Biochemist: The target is (S)-2-haloacid dehalogenase 4A from Micromonosporaceae, possibly one domain of it: MPRPVIFDLFHTLVPGGDPERDRVVGEMALMVGVEPAALVDAYHATWRDRMTGWDAAETVSILARRLGGTPTEEQVTRAAAHRRELARRLLSGVPPETVAMLDALRADGHPIGLVSNATAETAEAWPSTDLARRFDVAVFSSDVGLAKPDPAIYRLAAERLGVTPADCVFVGDGADGELAGAAAVGMTVVRTTEHNDSDPAWVGRALTALGELPALLREPISG

The starting binder is a nanobody, numbered sequentially along its chain: EVQLVESGGRLVRTGGSLRLSCAASGSLRNIRRFGWFRQAPGKEREVVALILLITGFTWHADFVKGRFTISRDNAKNTVYLQMNSLKPEDTAVYYCAARRPGSSEKYWGQGTQVTVSS

How does it sit?

Structural biologist: Binder Arg33 in CDR1 and Arg99 and Lys106 in CDR3 form salt bridges with an acidic patch, target Asp55 and Glu58. CDR2 rests against target Gly53, Trp54, Val144 and Leu146, while the framework pairs with target Arg65 and Glu73. These structures and all the outcomes are model predictions, so experiments might show something different.

Biochemist: What do the binder substitutions p.Leu52Gln and p.Ile54Leu do?

Structural biologist: The design scores far above the start and becomes the template for further substitutions. Binder Gln52 still packs against target Val144 and adds a hydrogen bond to the target's Asp143 backbone, while binder position 54 only grazes the surface. An amide plausibly suits this exposed backbone better than leucine, though the two effects aren't separated.

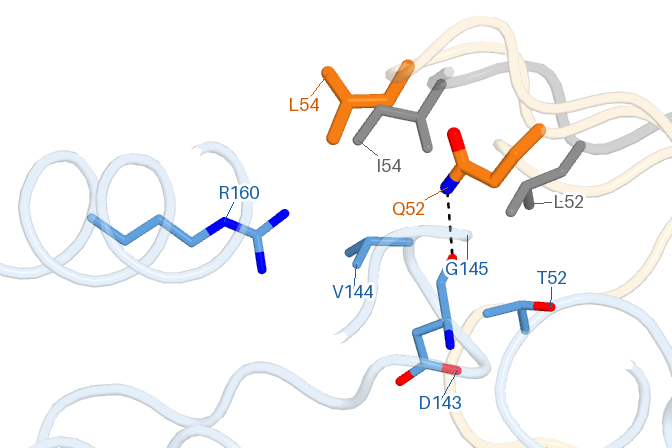
Substitutions p.Leu52Gln and p.Ile54Leu near target Asp143, Val144 and Arg160, with old side chains gray, new ones orange and target residues blue. Each close-up shows one of several predicted models, with close polar atoms joined by dashes; some don't hold up in repeat predictions, and the text doesn't count them.

Biochemist: And p.Arg33Gly with p.Phe57Tyr?

Structural biologist: That is a predicted loss, so the template stays. Binder Arg33 hydrogen-bonds to the backbone of target Thr52, Gly53 and Ser142, whereas glycine keeps no stable contact. Binder Tyr57 gains a bond to target Asp49 but packs less broadly than phenylalanine.

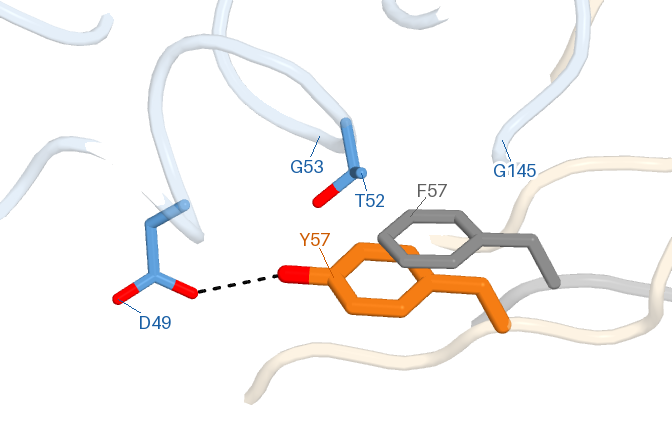
Substitution p.Phe57Tyr beside target Asp49, Thr52, Gly53 and Gly145.

Biochemist: What about p.Arg33Lys and p.Gly102Ala?

Structural biologist: Predicted binding is about unchanged, and neither is kept. Of arginine's backbone bonds, binder Lys33 retains only the one to target Ser142, but it preserves the charge. In CDR3, Ala102 adds packing against target Pro127, so small gains and losses may cancel.

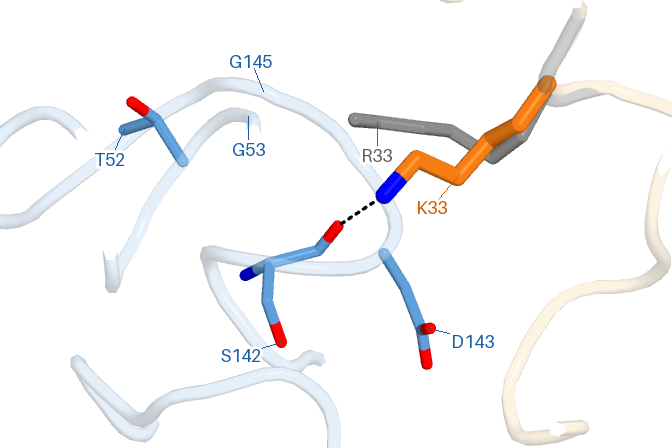
Substitution p.Arg33Lys near target Thr52, Gly53 and Ser142.

Biochemist: How do p.Phe57Arg and p.Gly102Tyr fare?

Structural biologist: This design is predicted to bind more tightly and becomes the template. Where glycine has no side chain, binder Tyr102 lies against target Ala123, Pro127 and Phe140 and hydrogen-bonds to the target's Ala138 backbone. Binder Arg57 keeps only the packing against target Thr52. Covering that nonpolar patch with tyrosine seems the likelier benefit, but this is an inference.

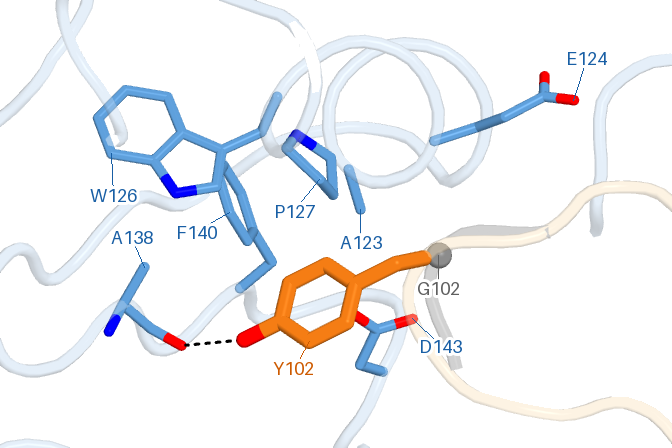
Substitution p.Gly102Tyr among target Ala123, Pro127, Ala138 and Phe140.

Biochemist: What happens with p.Arg99Leu and p.Tyr102Asn?

Structural biologist: A large predicted loss, and both are dropped. In the template, binder Arg99 forms a salt bridge with target Asp143 and bonds to the target's Ser142 backbone. Leucine's side chain can do neither, and asparagine lacks tyrosine's ring. The new complex can't be placed reliably, so any explanation rests on the old contacts.

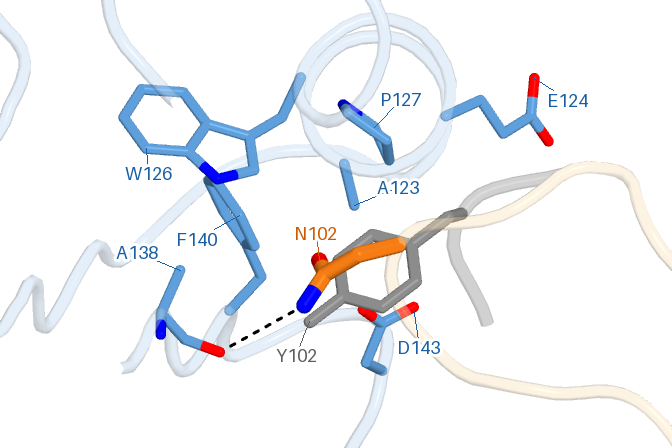
Substitution p.Tyr102Asn with target Ala123, Pro127 and Phe140.

Biochemist: And p.Thr55Leu with p.Trp59Met?

Structural biologist: It scores far below the template, which stands. Binder Trp59 spans target Trp54 and Ile62, but methionine reaches only the former. Binder Leu55 touches target Leu146 as threonine does, and binder Arg57 loses target Thr52. These modest changes don't fully explain so large a drop.

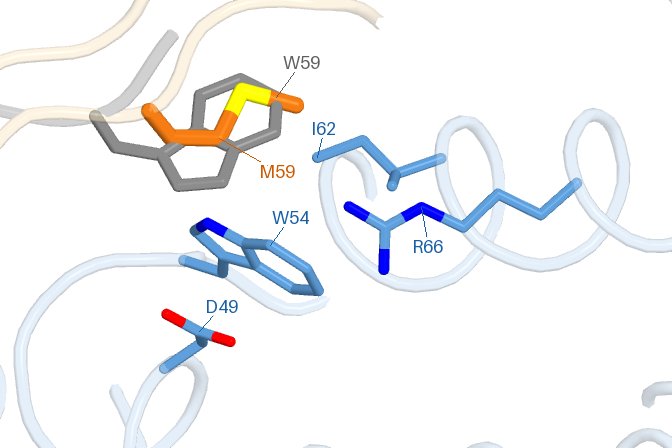
Substitution p.Trp59Met beside target Trp54 and Ile62.

Biochemist: What comes of p.Arg33Asn and p.Leu54Trp?

Structural biologist: The design is predicted to bind far worse and is set aside. Binder Arg33 bonds to the target's Gly53 backbone and pairs with target Asp55 and Glu58, while the short, neutral asparagine hardly reaches the surface. Binder Trp54 adds contact with target Leu156, which apparently doesn't compensate.

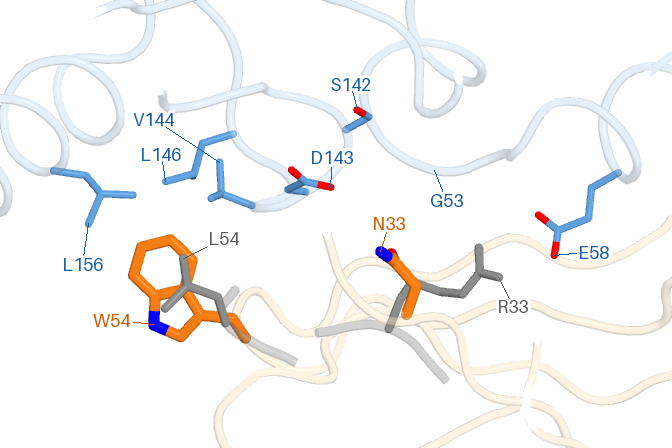
Substitutions p.Leu54Trp and p.Arg33Asn near target Gly53, Glu58, Val144 and Leu156.

Biochemist: How about p.Gln52Phe and p.Tyr102Arg?

Structural biologist: That design is predicted to bind more weakly, so neither carries forward. Binder Phe52 packs widely but can't make glutamine's bonds, which in this template go to the backbone of target Thr52 and Ser142. Binder Arg102 keeps tyrosine's contacts and gains a salt bridge to target Asp143, while binder Arg99 trades that partner for target Asp55 and Glu124. The lost backbone bonds may outweigh the added packing.

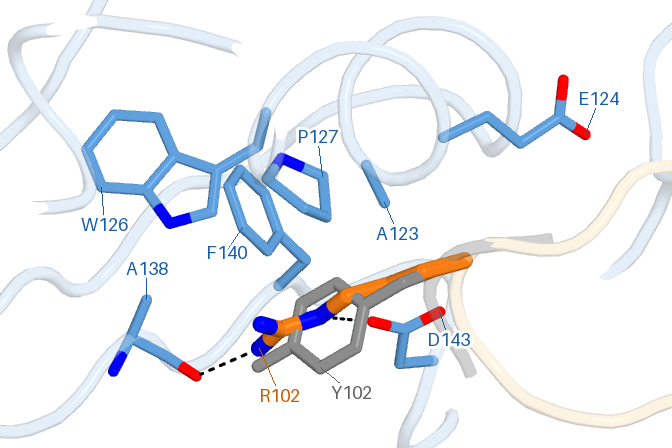
Substitution p.Tyr102Arg among target Pro127, Phe140 and Asp143.

Biochemist: And p.Arg33His with p.Thr55Leu?

Structural biologist: The predicted loss is large, and the template holds. Binder His33 bonds to the target's Ser142 backbone but lacks arginine's salt bridges to the acidic patch. Binder Leu55 again touches target Leu146. Lost charge, leucine's bulk or both could be responsible.

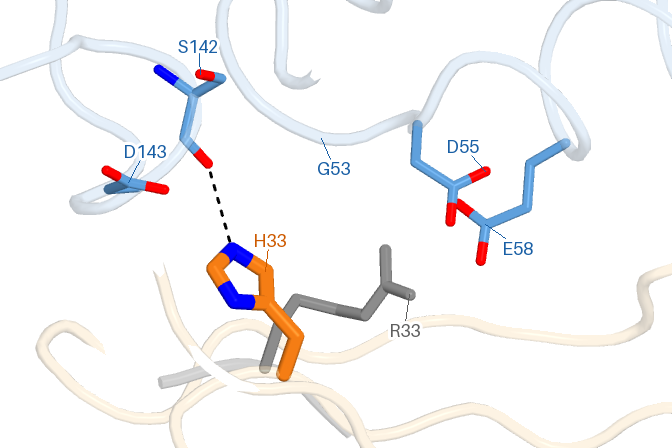
Substitution p.Arg33His near target Asp55, Glu58 and Ser142.

Biochemist: What do p.Thr55Ile and p.Arg57Ser give?

Structural biologist: A design that scores below the template and isn't kept. Binder Ile55 adds packing against target Gly145, but Ser57 in the same loop loses hold of target Thr52, probably because it is short. Binder Arg99 also shifts from target Ser142 and Asp143 to a salt bridge with target Asp55.

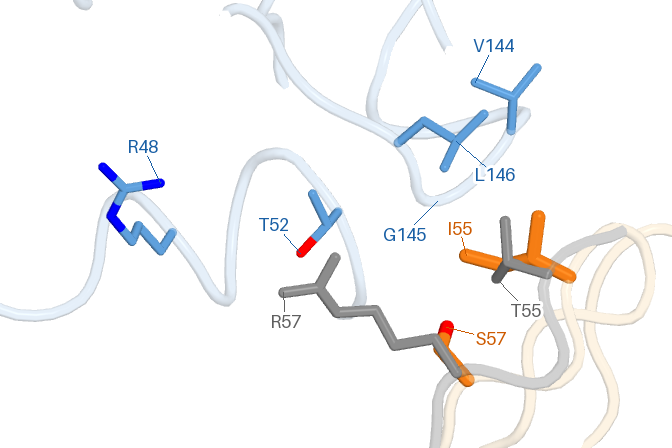
Substitutions p.Thr55Ile and p.Arg57Ser beside target Thr52, Gly145 and Leu146.

Biochemist: What about p.Arg32Asn and p.Thr55Ser?

Structural biologist: They bring a predicted gain, and this is now the template. Binder Arg32 sits near another positive charge, target Arg160; asparagine removes that likely repulsion and bonds to the target's Asp143 backbone. Binder Ser55 keeps contact with target Leu146 and adds bonds to the backbone of target Val144 and Gly145, perhaps because its hydroxyl fits closer without threonine's methyl group. Either substitution could account for the gain.

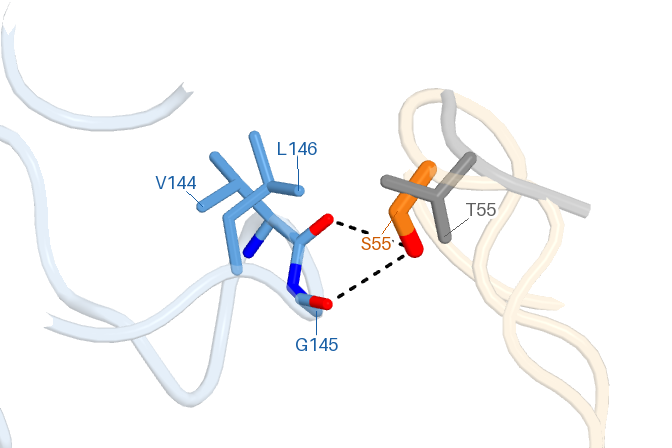
Substitution p.Thr55Ser beside target Val144, Gly145 and Leu146.

Biochemist: How does p.Arg33Asn do with p.Gln52Leu?

Structural biologist: The design is predicted to bind worse, leaving the template in place. Binder Asn33 gives up the salt bridge to target Glu58 and only brushes target Gly53. Binder Leu52 still lies against target Gly145 but loses glutamine's backbone bonds. Both substitutions remove polar contacts, which probably explains the loss.

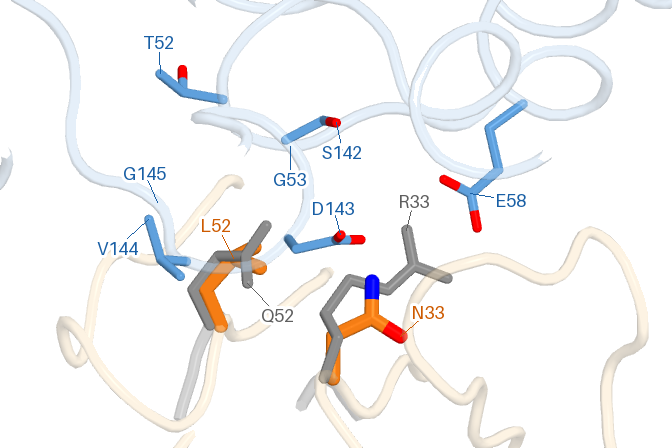
Substitutions p.Gln52Leu and p.Arg33Asn near target Thr52, Gly53, Glu58 and Ser142.

Biochemist: And p.Leu50Phe with p.Lys106His?

Structural biologist: It scores below the template, so both are discarded. Binder Lys106 forms salt bridges with target Asp55 and Glu58, which the shorter, mostly neutral histidine scarcely reaches. In CDR2, Phe50 keeps target Trp54 but exchanges target Glu58 for Gly53. A looser hold on the acidic patch is a plausible cause.

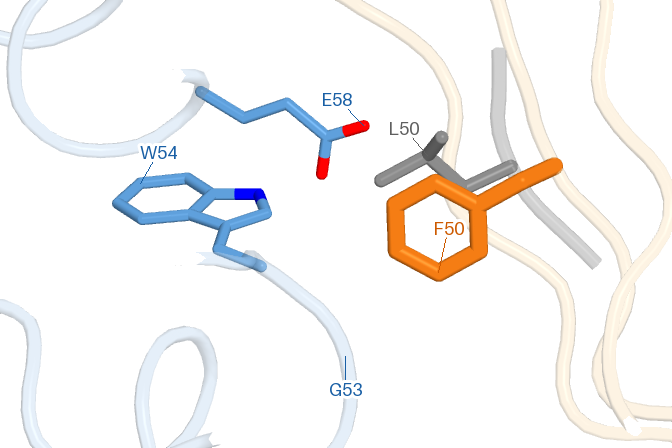
Substitution p.Leu50Phe beside target Gly53, Trp54 and Glu58.

Biochemist: What follows from p.Trp59Leu and p.Ser104Glu?

Structural biologist: The design scores about level with the template and isn't adopted. Binder Leu59 keeps target Trp54 and trades target Ile62 for Asp49 and Gly53. Binder Ser104 hydrogen-bonds to target Arg84 and Glu124; glutamate packs more widely and bonds to the backbone of target Ala56 and Glu121. Its charge lies near target Asp55, Glu121 and Glu124, however, which may offset those contacts.

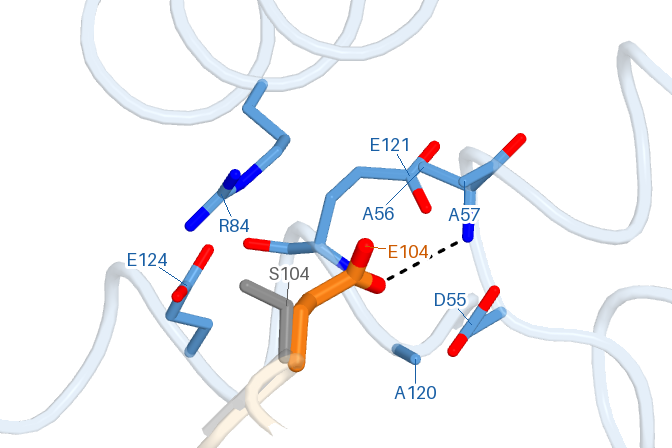
Substitution p.Ser104Glu among target Asp55, Arg84, Glu121 and Glu124.

Biochemist: How about p.Arg57Thr and p.Tyr102Leu?

Structural biologist: There is little predicted change, and the template stays. Binder Thr57 removes a positive charge near target Arg48 and bonds to the target's Gly145 backbone. Binder Leu102 loses target Trp126 and the bond to target Ala138 but covers the rest of the nonpolar patch, so a ring may not be essential.

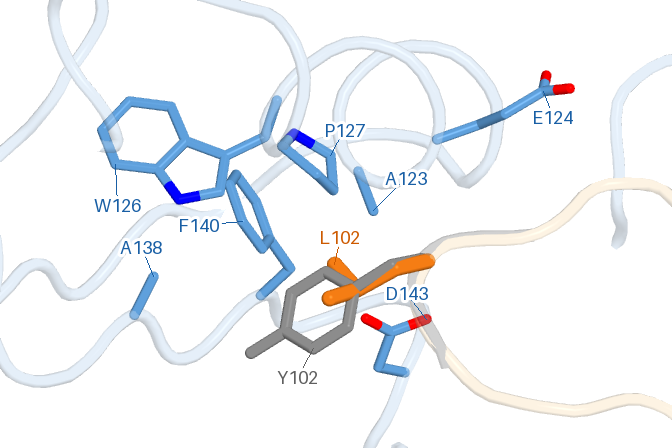
Substitution p.Tyr102Leu among target Ala123, Trp126, Pro127 and Phe140.

Biochemist: And p.Asn32His with p.Gln52Asn?

Structural biologist: Predicted binding is about the same, so neither is kept. Binder His32 loses the bond to the target's Asp143 backbone, while binder Asn52 picks one up there in place of glutamine's bonds to target Thr52 and Ser142. Binder Arg99 regains the target's Ser142 backbone, suggesting that the network can rearrange at little cost.

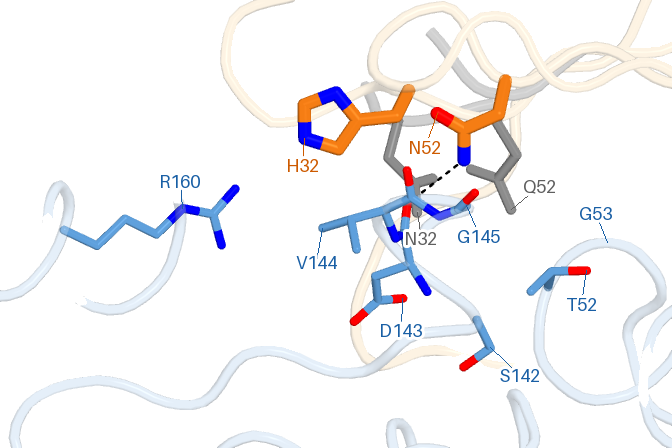
Substitutions p.Gln52Asn and p.Asn32His near target Thr52, Ser142, Asp143 and Arg160.

Biochemist: Which design is best overall?

Structural biologist: The one carrying p.Arg32Asn, p.Leu52Gln, p.Ile54Leu, p.Thr55Ser, p.Phe57Arg and p.Gly102Tyr. It is predicted to bind far better than the start, with a confidently modelled interface.

Its sequence is: EVQLVESGGRLVRTGGSLRLSCAASGSLRNINRFGWFRQAPGKEREVVALIQLLSGRTWHADFVKGRFTISRDNAKNTVYLQMNSLKPEDTAVYYCAARRPYSSEKYWGQGTQVTVSS

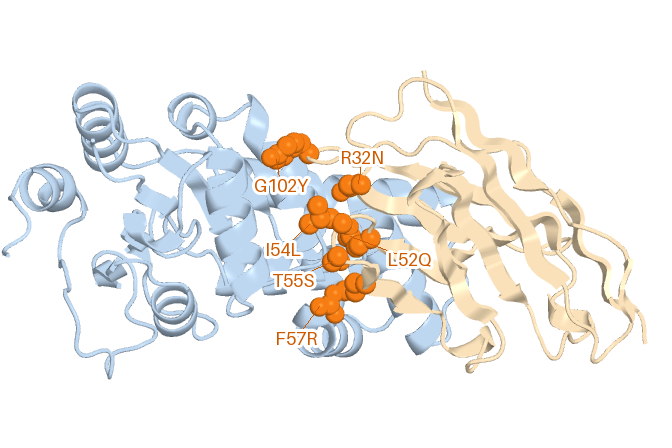
The whole final complex, with the target pale blue, the binder pale orange and side chains that differ from the start as orange spheres.

Biochemist: So what does this target want from a binder?

Structural biologist: The substitutions all come in pairs, so preferences at single positions are inferred. The predictions favor long, positive side chains at binder positions 33, 99 and 106, facing target Asp55 and Glu58. They also favor neutral hydrogen-bonding groups along the target backbone from Ser142 to Gly145: on the binder, Asn32, an amide at 52 and the small Ser55. For packing, they favor tyrosine or perhaps leucine at binder position 102, over target Pro127 and Phe140, with binder Leu50 and Trp59 against target Trp54, though leucine at 59 holds level in one pairing.

They disfavor removing those positive charges, putting a nonpolar side chain at binder position 52, or placing leucine or isoleucine at binder position 55. A positive charge beside target Arg160 also looks best avoided.